User: What surface does this antibody Fv cover on its target, a DUF3892 domain-containing protein from Eubacteriales?

Target: MDIREVKVNAAGEVTDVMINGNTYSMEKAVQFAKSGIIEGAKISARENGEHYISHLGDMELTQLPKFV

Starting design: VH: QVQLVQSGGEVKKPGASVKVSCKASGYSIEDGATSWVRQAPGQGLEWMGWIIAEFGLTNYEQKFQGRVTMTTDTSTGTAYMELRSLTSDDTAVYYCARGEENPELGIINFALDVWGQGTTVTVSS VL: DIQLTQSPDSLAVSLGERATINCKSSQSLYSDYLKKSFLAWYQQKPGQPPKLLIYWGSTRASGVPDRFSGSGSGTDFTLTISSLQAEDVAVYYCQQYRSGVLTFGGGTKVDIK

The two are predicted to dock like this:
């Protein structure tokens, strides 16, 4: 499964991802990554303990094309 | 009592399609994933694909991409696998199987903990 | 694509003796997040669906007898039956589930010697 596009908030943080033409919250994307179905996903933690996907392999998730 | 009950065996001609049903009871089909696995006579296990019913998210093995469709009807708790353009190489027992969601870890386990009884599909001219 | 190689193809073991089945993956199945491997073991008796024995490389499924254990990590995995019983005559399969693609090993037939 590949993440193709991302949605960011005003702080530049990824809030949503697009997989197979469908939009998922970061929380759901993290569930998929923890389950091992997103190739290359690296799970990181924010200061408040929330998990998020920071990278796909060597690429930061924020480098992907953006959607609204 | 968690169980998966599949539709009955079928005999098909080459070029036809088959649609196998898999009814879940004792759990919500939206919890986790449903995989389809087949086994030709005297052969090993072959994974065909899975569906995560909550999102309608599918992943098909490359060999079947383009001729398999996996769906769910959440109102009846039933998963379906349709295989098109059948040949004699598709003669097999077809299983549905559950990958359980672990709510404590927030993950879907793709190890298959509950299996249907199997549906025999025979493709002959 | 991840390849799984099981060995041996078949083995015969005396009742009460140890049976050992190996599974080798062409790529690491280790999850840094889980600290576990995406590897499962199944038992299949004639005319029956497979039954899950072990998942995450070494976690025994509910209701599976203690004589079944899984070990290994990364690429090399072992299913051990510490004291073979008559009801353990079956074909055993390993299965990987990394990246949401499921692959089964070729199977190992276990018989009583």
């Amino acid at each position: 499964m590949d993440i193709r596009e991302v949605k960011v908030n005003a702080a530049g943080e990824v809030t949503d991802v697009m997989i197979n033409g469908n939009t998922y919250s970061m929380e759901k994307a993290v569930q998929f990554a923890k389950s091992g179905i997103i190739e290359g996903a690296k799970i990181s933690a924010r200061e408040n303990g929330e998990h998020y996907i920071s990278h796909l392999g060597d690429m930061e998730l924020t480098q992907l094309p953006k959607f609204v | 009592q968690v169980q998966l009950v599949q539709s009955g065996g079928e005999v098909k001609k080459p070029g036809a399609s088959v649609k196998v049903s898999c009814k879940a009871s004792g759990y919500s089909i939206e919890d986790g994933a449903t995989s389809w696995v087949r086994q030709a006579p005297g052969q090993g296990l072959e994974w065909m694909g899975w569906i995560i019913a909550e999102f309608g998210l599918t992943n098909y093995e490359q060999k079947f991409q383009g001729r398999v469709t996996m769906t769910t009807d959440t109102s009846t708790g039933t998963a379906y696998m349709e295989l098109r353009s059948l040949t004699s190489d598709d003669t097999a027992v077809y299983y549905c199987a559950r990958g359980e969601e672990n709510p404590e870890l927030g993950i879907i386990n793709f190890a298959l903990d509950v299996w249907g009884q199997g549906t025999t599909v025979t493709v002959s001219s | 694509d991840i390849q799984l190689t099981q060995s041996p193809d078949s083995l015969a073991v005396s009742l009460g003796e140890r049976a050992t089945i190996n599974c080798k993956s062409s790529q690491s199945l280790y999850s840094d997040y889980l600290k576990k491997s995406f590897l499962a073991w199944y038992q299949q008796k004639p005319g029956q669906p497979p039954k899950l024995l072990i998942y995450w490389g070494s976690t025994r499924a509910s209701g599976v007898p203690d004589r079944f254990s899984g070990s290994g990590s990364g690429t090399d995995f072992t299913l051990t039956i510490s004291s073979l019983q008559a009801e353990d005559v079956a074909v055993y399969y390993c299965q990987q589930y990394r990246s949401g693609v499921l692959t089964f090993g070729g199977g190992t037939k276990v018989d009583i010697k």

Reply: It covers a helix bearing Lys28, Gln31, Phe32, Lys34 and Ser35, the following loop from Gly36 to Glu39, and nearby residues including Met1 and Tyr24. Every structure and binding outcome here is computed rather than measured. Numbering is sequential along each chain; binder residues carry VH or VL, and unprefixed residues are the target's.

User: VH Leu57 rests on Met1 and Phe32, while VL Tyr33 hydrogen-bonds to Lys34 and lies against Lys34, Ile43 and His51. How does VH L57M/VL Y33W rank against the parent sequence?

Reply: They look equivalent in the prediction, so the parent stays. Neither new side chain keeps a steady contact, which leaves the tie unexplained.

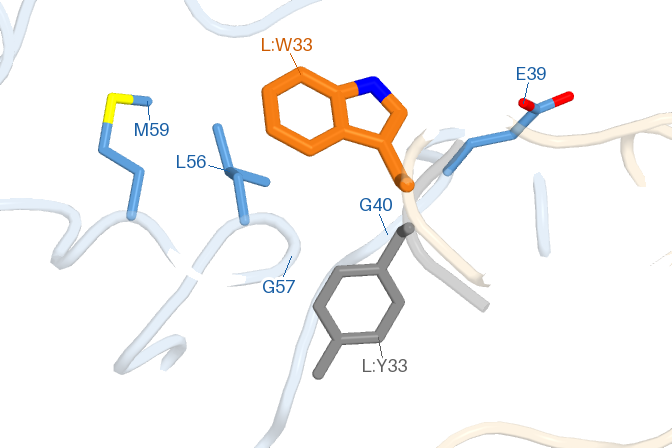
VL Y33W near Glu39, Gly40 and Leu56, with the old binder overlaid on the new pose (old side chain gray, new orange, target blue). In every panel, a dashed line is a polar contact in that particular model; the discussion ignores those that don't recur across predictions.

User: Does VL Y33W alone, replacing that same tyrosine, favour binding or disfavour it?

Reply: Neither, the prediction suggests. Tryptophan covers Lys34, Ile43 and His51 without the hydrogen bond, so an aromatic face may be enough here.

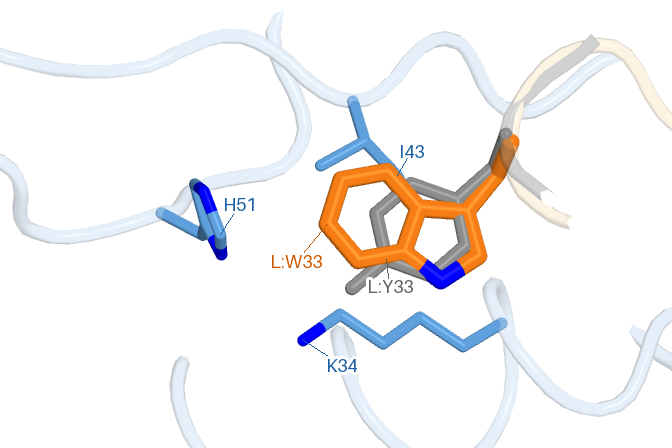
VL Y33W with Lys34, Ile43 and His51.

User: VH Gly56 has no steady contact, and VH Gly106 grazes Gln31. What is the consequence of VH G56D/G106D?

Reply: Enhanced predicted binding, making this the parent sequence. VH Asp106 packs against Gln31 and hydrogen-bonds to it in place of VH Glu101. VH Asp56 brushes Asn22 and Tyr24, and VH Thr58 gains a backbone hydrogen bond to Asn20. Either mutation could be responsible.

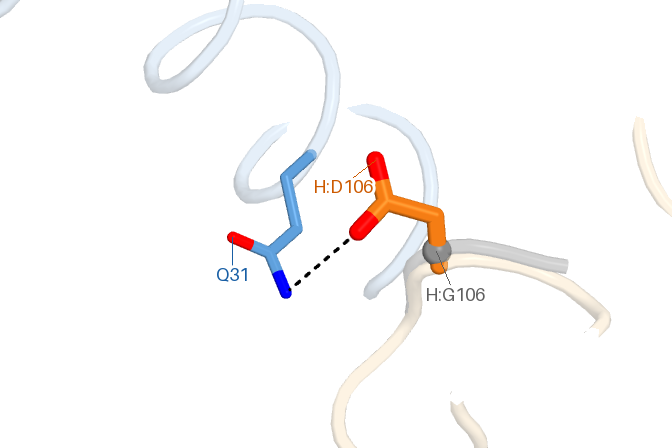
VH G106D with Gln31.

User: VH Phe110 sits on Ile37, and VL Phe38 on Ser35 and Gly36. Would swapping to VH F110M/VL F38L improve our hit?

Reply: No, it is predicted to be a lateral change. Methionine still covers Ile37, while leucine only skims Ser35 and Gly36. Nonpolar side chains without rings seem adequate at both positions.

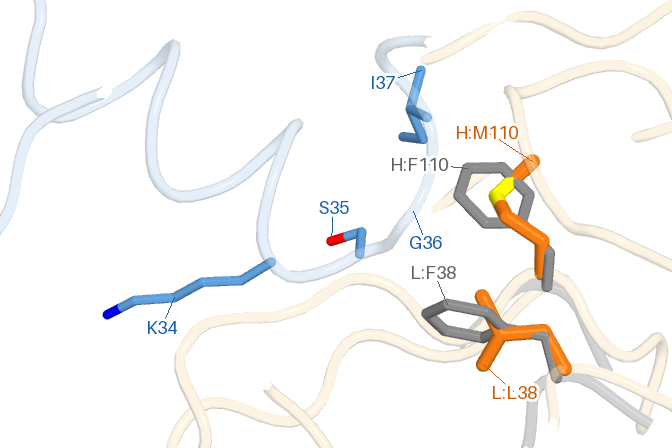
VH F110M/VL F38L with Lys34, Ser35, Gly36 and Ile37.

User: VL Tyr33 now touches Lys34 and Ile43, keeping its hydrogen bond. Which binds more strongly, VL Y33G or the parent?

Reply: The parent, in the prediction. Glycine makes no steady contact, and VH Glu101 regaining Gln31 does not compensate. Since tryptophan is tolerated, lost packing probably matters more than the lost hydrogen bond.

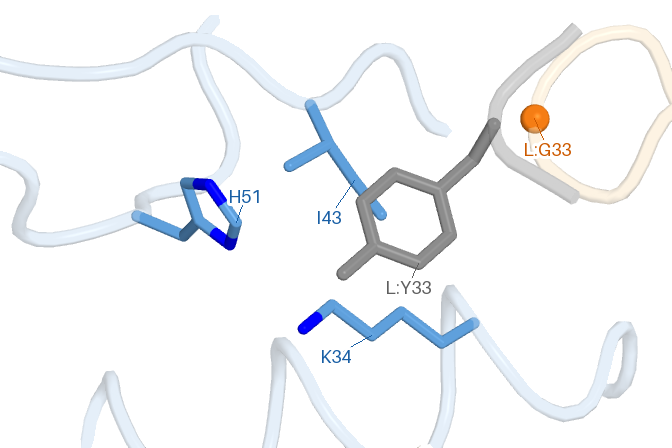
VL Y33G with Lys34, Ile43 and His51.

User: VH Ile52 just reaches Ile37, and VH Ile107 lies on Lys34 and Ser35. Does VH I52T/I107F favour binding?

Reply: It is predicted to disfavour it. Threonine loses Ile37, phenylalanine keeps both helix contacts, and VH Trp50 comes off Met1. Reduced nonpolar cover or the bulkier ring could be the cost.

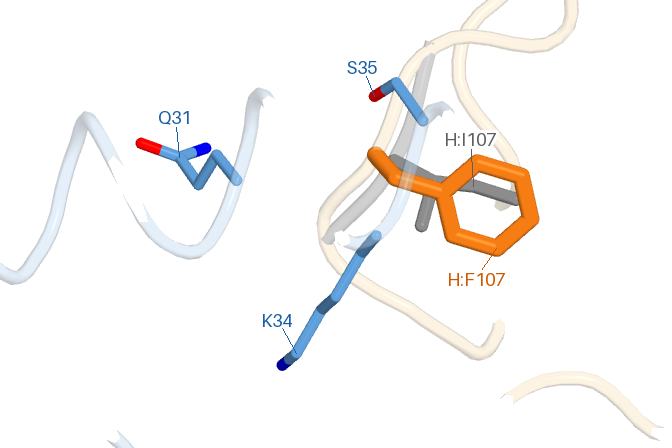
VH I107F with Gln31, Lys34 and Ser35.

User: What does VH L57Y/I107Y do, replacing the leucine on Met1 and Phe32 and the isoleucine on Lys34 and Ser35?

Reply: It greatly reduces predicted binding. VH Tyr107 keeps its partners, but VH Tyr57 leaves Phe32 to lie on Met1, Ile19 and Asn20. VH Trp50 and VH Asn59 lose Met1, and VH Thr58 loses its bond to Asn20. The rings may disturb a close fit, though their effects cannot be separated.

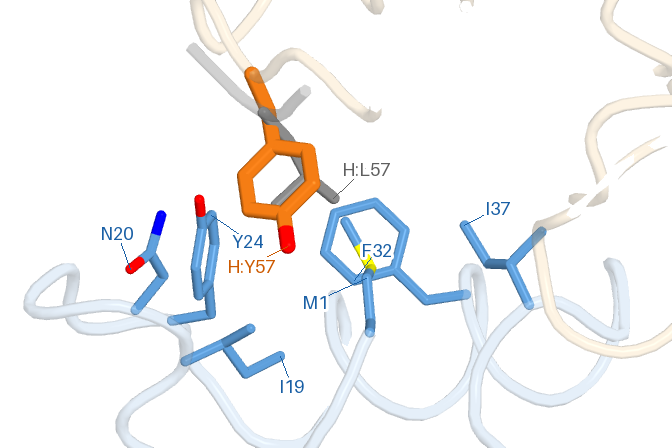
VH L57Y with Met1, Ile19, Asn20, Tyr24 and Phe32.

User: VH Leu105 grazes Lys34, which VL Tyr33 contacts along with Ile43. Would VH L105Y/VL Y33R be an improvement?

Reply: No, a large predicted setback. The model cannot place this mutant reliably, so its contacts are unknown. Arginine might repel Lys34, but that is conjecture.

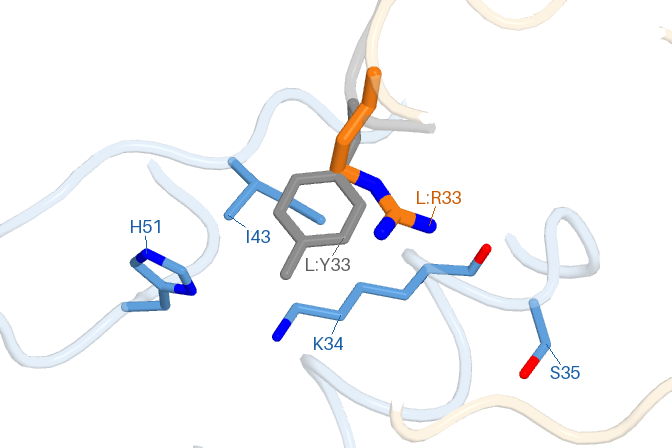
VL Y33R with Lys34, Ser35, Ile43 and His51.

User: With VH Phe110 on Ile37 and VL Tyr33 bonded to Lys34, how does VH F110Y/VL Y33F rank?

Reply: The parent is predicted to bind far more strongly. VH Tyr110 touches Ser35 and Ile37, while VL Phe33 covers Lys34, Ile43 and His51 without a hydrogen bond. Tryptophan also lacks that bond and is tolerated, so burying a hydroxyl beside Ile37 is a plausible but unconfirmed cause.

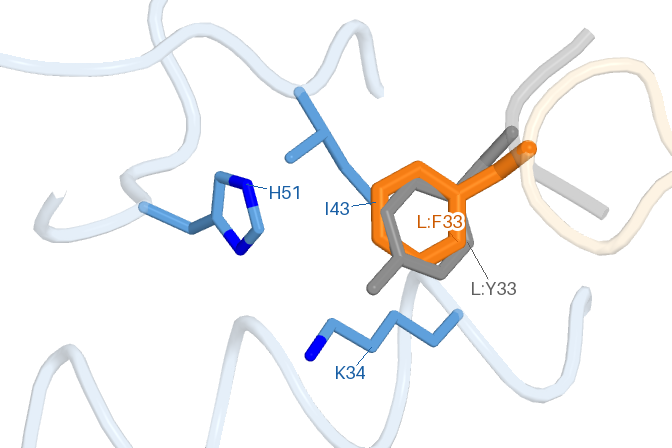
VL Y33F with Lys34, Ile43 and His51.

User: VH Asp56 brushes Asn22 and Tyr24. Does VH D56S help or hurt?

Reply: Neither, according to the prediction, and the aspartate stays. Serine lightly touches Asn22 alone, so the negative charge seems unnecessary here.

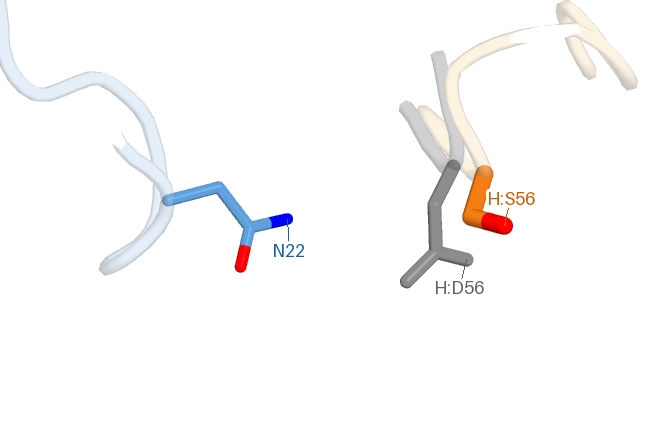
VH D56S with Asn22.

User: VH Asn59 rests on Met1, and VH Ile108 has a backbone hydrogen bond to Ser35. What follows from VH N59L/I108Q?

Reply: Reduced predicted binding. Both contacts survive and VH Glu101 regains Gln31, but VH Trp50 loses Met1. Packing around Met1 may suffer, although either mutation could be the cause.

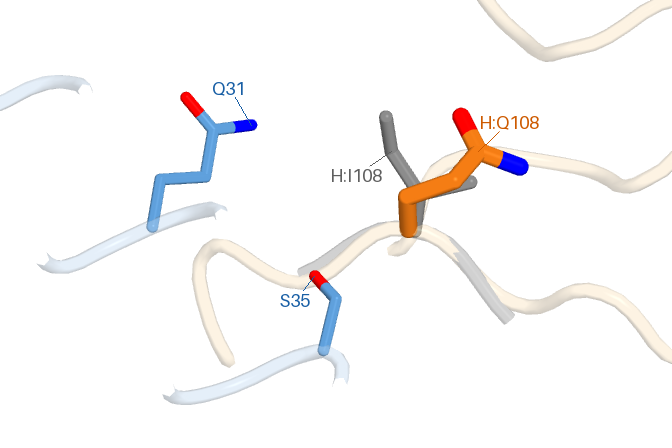
VH I108Q with Gln31 and Ser35.

User: VL Leu34 lightly touches Lys34, and VL Arg98 now skims Gly36. Would VL L34F/R98F improve our hit?

Reply: No, a predicted setback. VL Phe34 lies against Lys34, and VL Phe98 still only skims Gly36, so contacts offer little explanation. VL Arg98 pairs with Glu39 in the starting model, so its charge may matter.

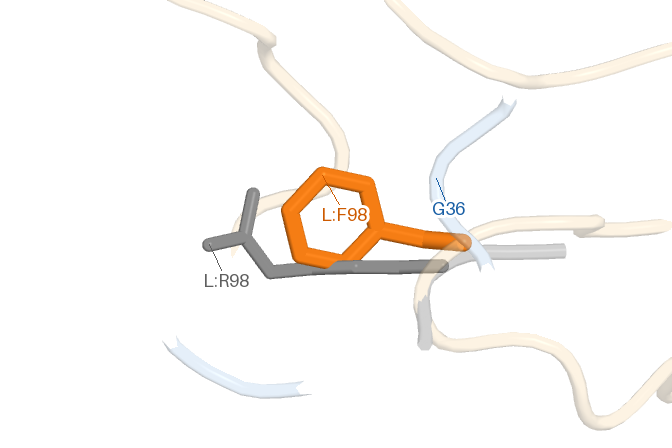
VL R98F with Gly36.

User: VH Phe55 lies on Lys28 and Phe32 with a backbone hydrogen bond to Tyr24, and VH Thr58 has one to Asn20. Which is stronger, VH F55H/T58I or the parent?

Reply: The mutant appears stronger in the prediction and becomes the parent sequence. Both positions keep their contacts, and VH Glu101 regains Gln31. That bond also returns in mutants ranked lower, so the contacts do not explain the gain.

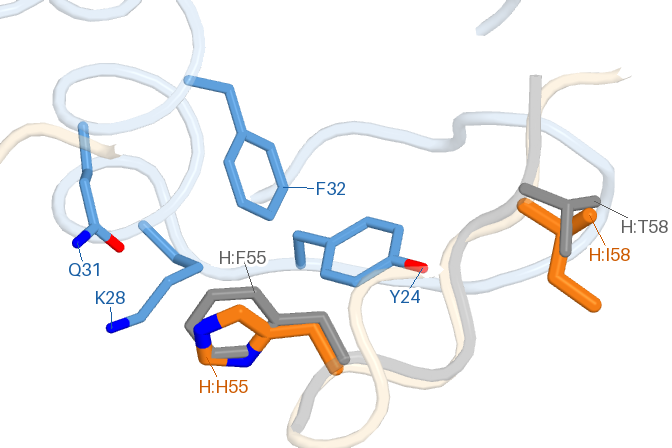
VH F55H/T58I with Tyr24, Lys28, Gln31 and Phe32.

User: VL Tyr97 grazes Ser35 and Gly36. Does VL Y97P favour binding or disfavour it?

Reply: It is predicted to favour it, and is carried forward. Proline only brushes Gly36 and Ile37, but VH Asp106 trades its Gln31 hydrogen bond for a salt bridge with Lys34, and VL Ser99 settles against Glu39. VL Tyr33 loses its hydrogen bond and its Ile43 contact. Proline restricts the backbone, so it probably acts by shaping CDR-L3.

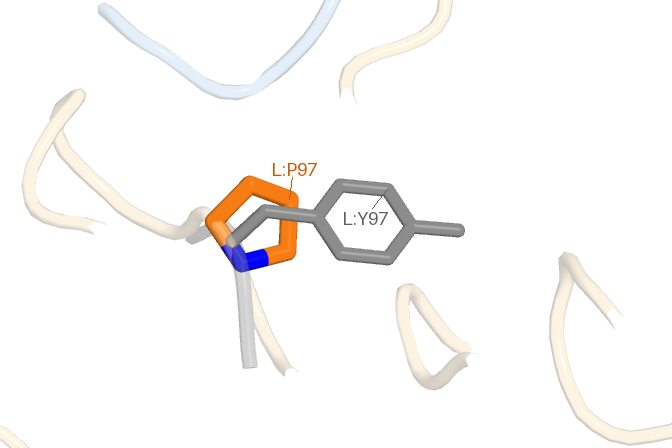
VL Y97P, with no target residue close enough to draw.

User: VH His55 touches Tyr24, Lys28 and Phe32. VL Ser99 makes backbone hydrogen bonds with Met1 and Gly36, plus a hydrogen bond to Glu39. What does VH H55M/VL S99W do?

Reply: Predicted binding is unaltered, so the parent stays. Methionine keeps the same partners. Tryptophan retains the backbone bonds and trades the Glu39 bond for packing along Ile38, Glu39 and Gly40, perhaps an even exchange.

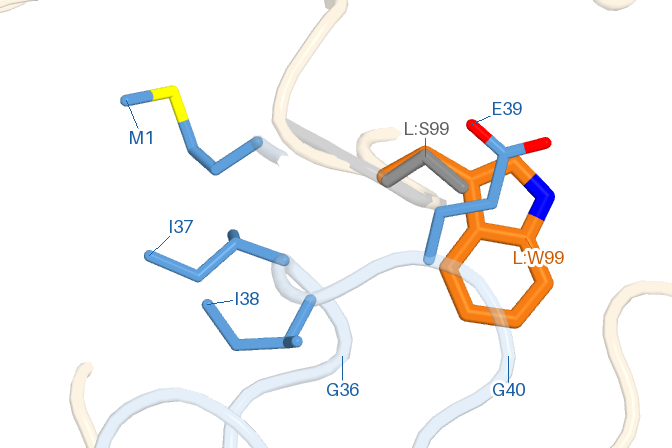
VL S99W with Met1 and the loop from Gly36 to Gly40.

User: Next to that same serine, VL Gly100 skims Gly36 and Ile37. Would VL S99V/G100Y be an improvement?

Reply: No, a large predicted setback. Valine just reaches Ile37, with the serine's hydrogen bonds gone, and tyrosine lies on Glu39. The Asn20 bond and Lys34 salt bridge also disappear. Branching at VL position 99 or bulk replacing glycine may keep the backbones from pairing.

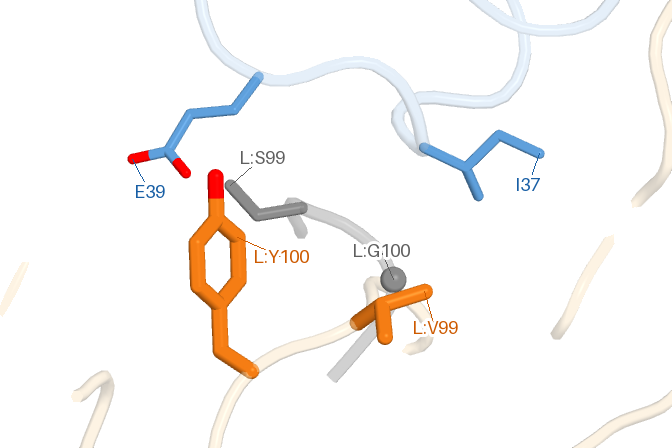
VL S99V/G100Y with Ile37 and Glu39, the old binder overlaid on the new pose.

User: VH Asp106 touches Gln31 and pairs with Lys34, while VL Phe38 covers Ser35 and Gly36. How does VH D106T/VL F38P rank?

Reply: The parent is predicted to bind more strongly. Threonine keeps Gln31 but cannot form the salt bridge, and proline has no steady contact. Either loss could account for it.

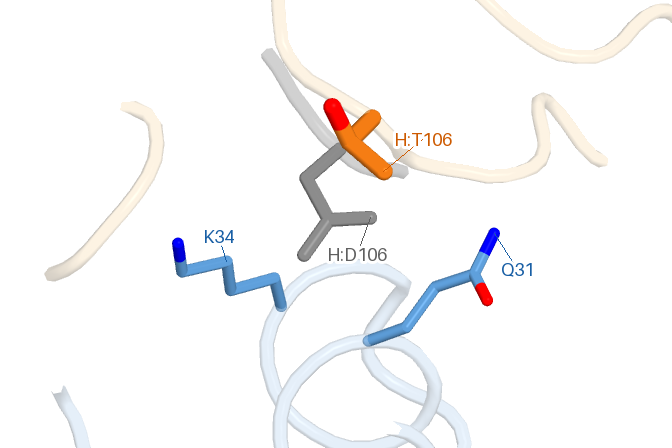
VH D106T with Gln31 and Lys34.

User: Which design comes out best overall?

Reply: The one carrying VH F55H/G56D/T58I/G106D and VL Y97P. It is predicted to bind far better than the start, with a confidently modelled interface.

Final design: VH: QVQLVQSGGEVKKPGASVKVSCKASGYSIEDGATSWVRQAPGQGLEWMGWIIAEHDLINYEQKFQGRVTMTTDTSTGTAYMELRSLTSDDTAVYYCARGEENPELDIINFALDVWGQGTTVTVSS VL: DIQLTQSPDSLAVSLGERATINCKSSQSLYSDYLKKSFLAWYQQKPGQPPKLLIYWGSTRASGVPDRFSGSGSGTDFTLTISSLQAEDVAVYYCQQPRSGVLTFGGGTKVDIK

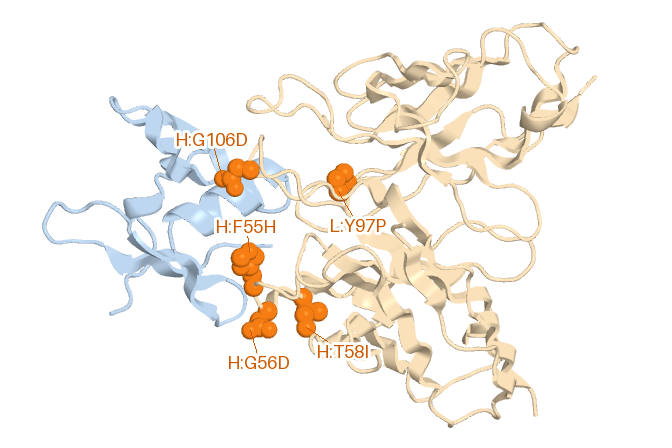
The final complex, target pale blue and binder pale orange, with side chains that differ from the start as orange spheres.

User: What does this target want from a binder?

Reply: The predictions favour nonpolar cover over Met1, Phe32 and Ile37 from VH Trp50, VH Leu57 and VH Phe110, with histidine or methionine at VH position 55. Along the helix, they favour acidic VH Asp106 near Gln31 and Lys34, aliphatic VH Ile107, tyrosine or tryptophan at VL position 33, and phenylalanine or leucine at VL position 38.

Backbone hydrogen bonds run from CDR-H2 to Asn20, Asn22 and Tyr24, from VH Ile108 to Ser35, and from VL Ser99 to Met1 and Gly36. Proline at VL position 97, the only gain traced to a single mutation, seems to support this fit.

The predictions argue against glycine at VL position 33. With less certainty, because the evidence comes from paired mutations, they also disfavour arginine there, rings at VH positions 57 and 107, tyrosine at VH position 110, and changes that break the backbone pairing with Gly36.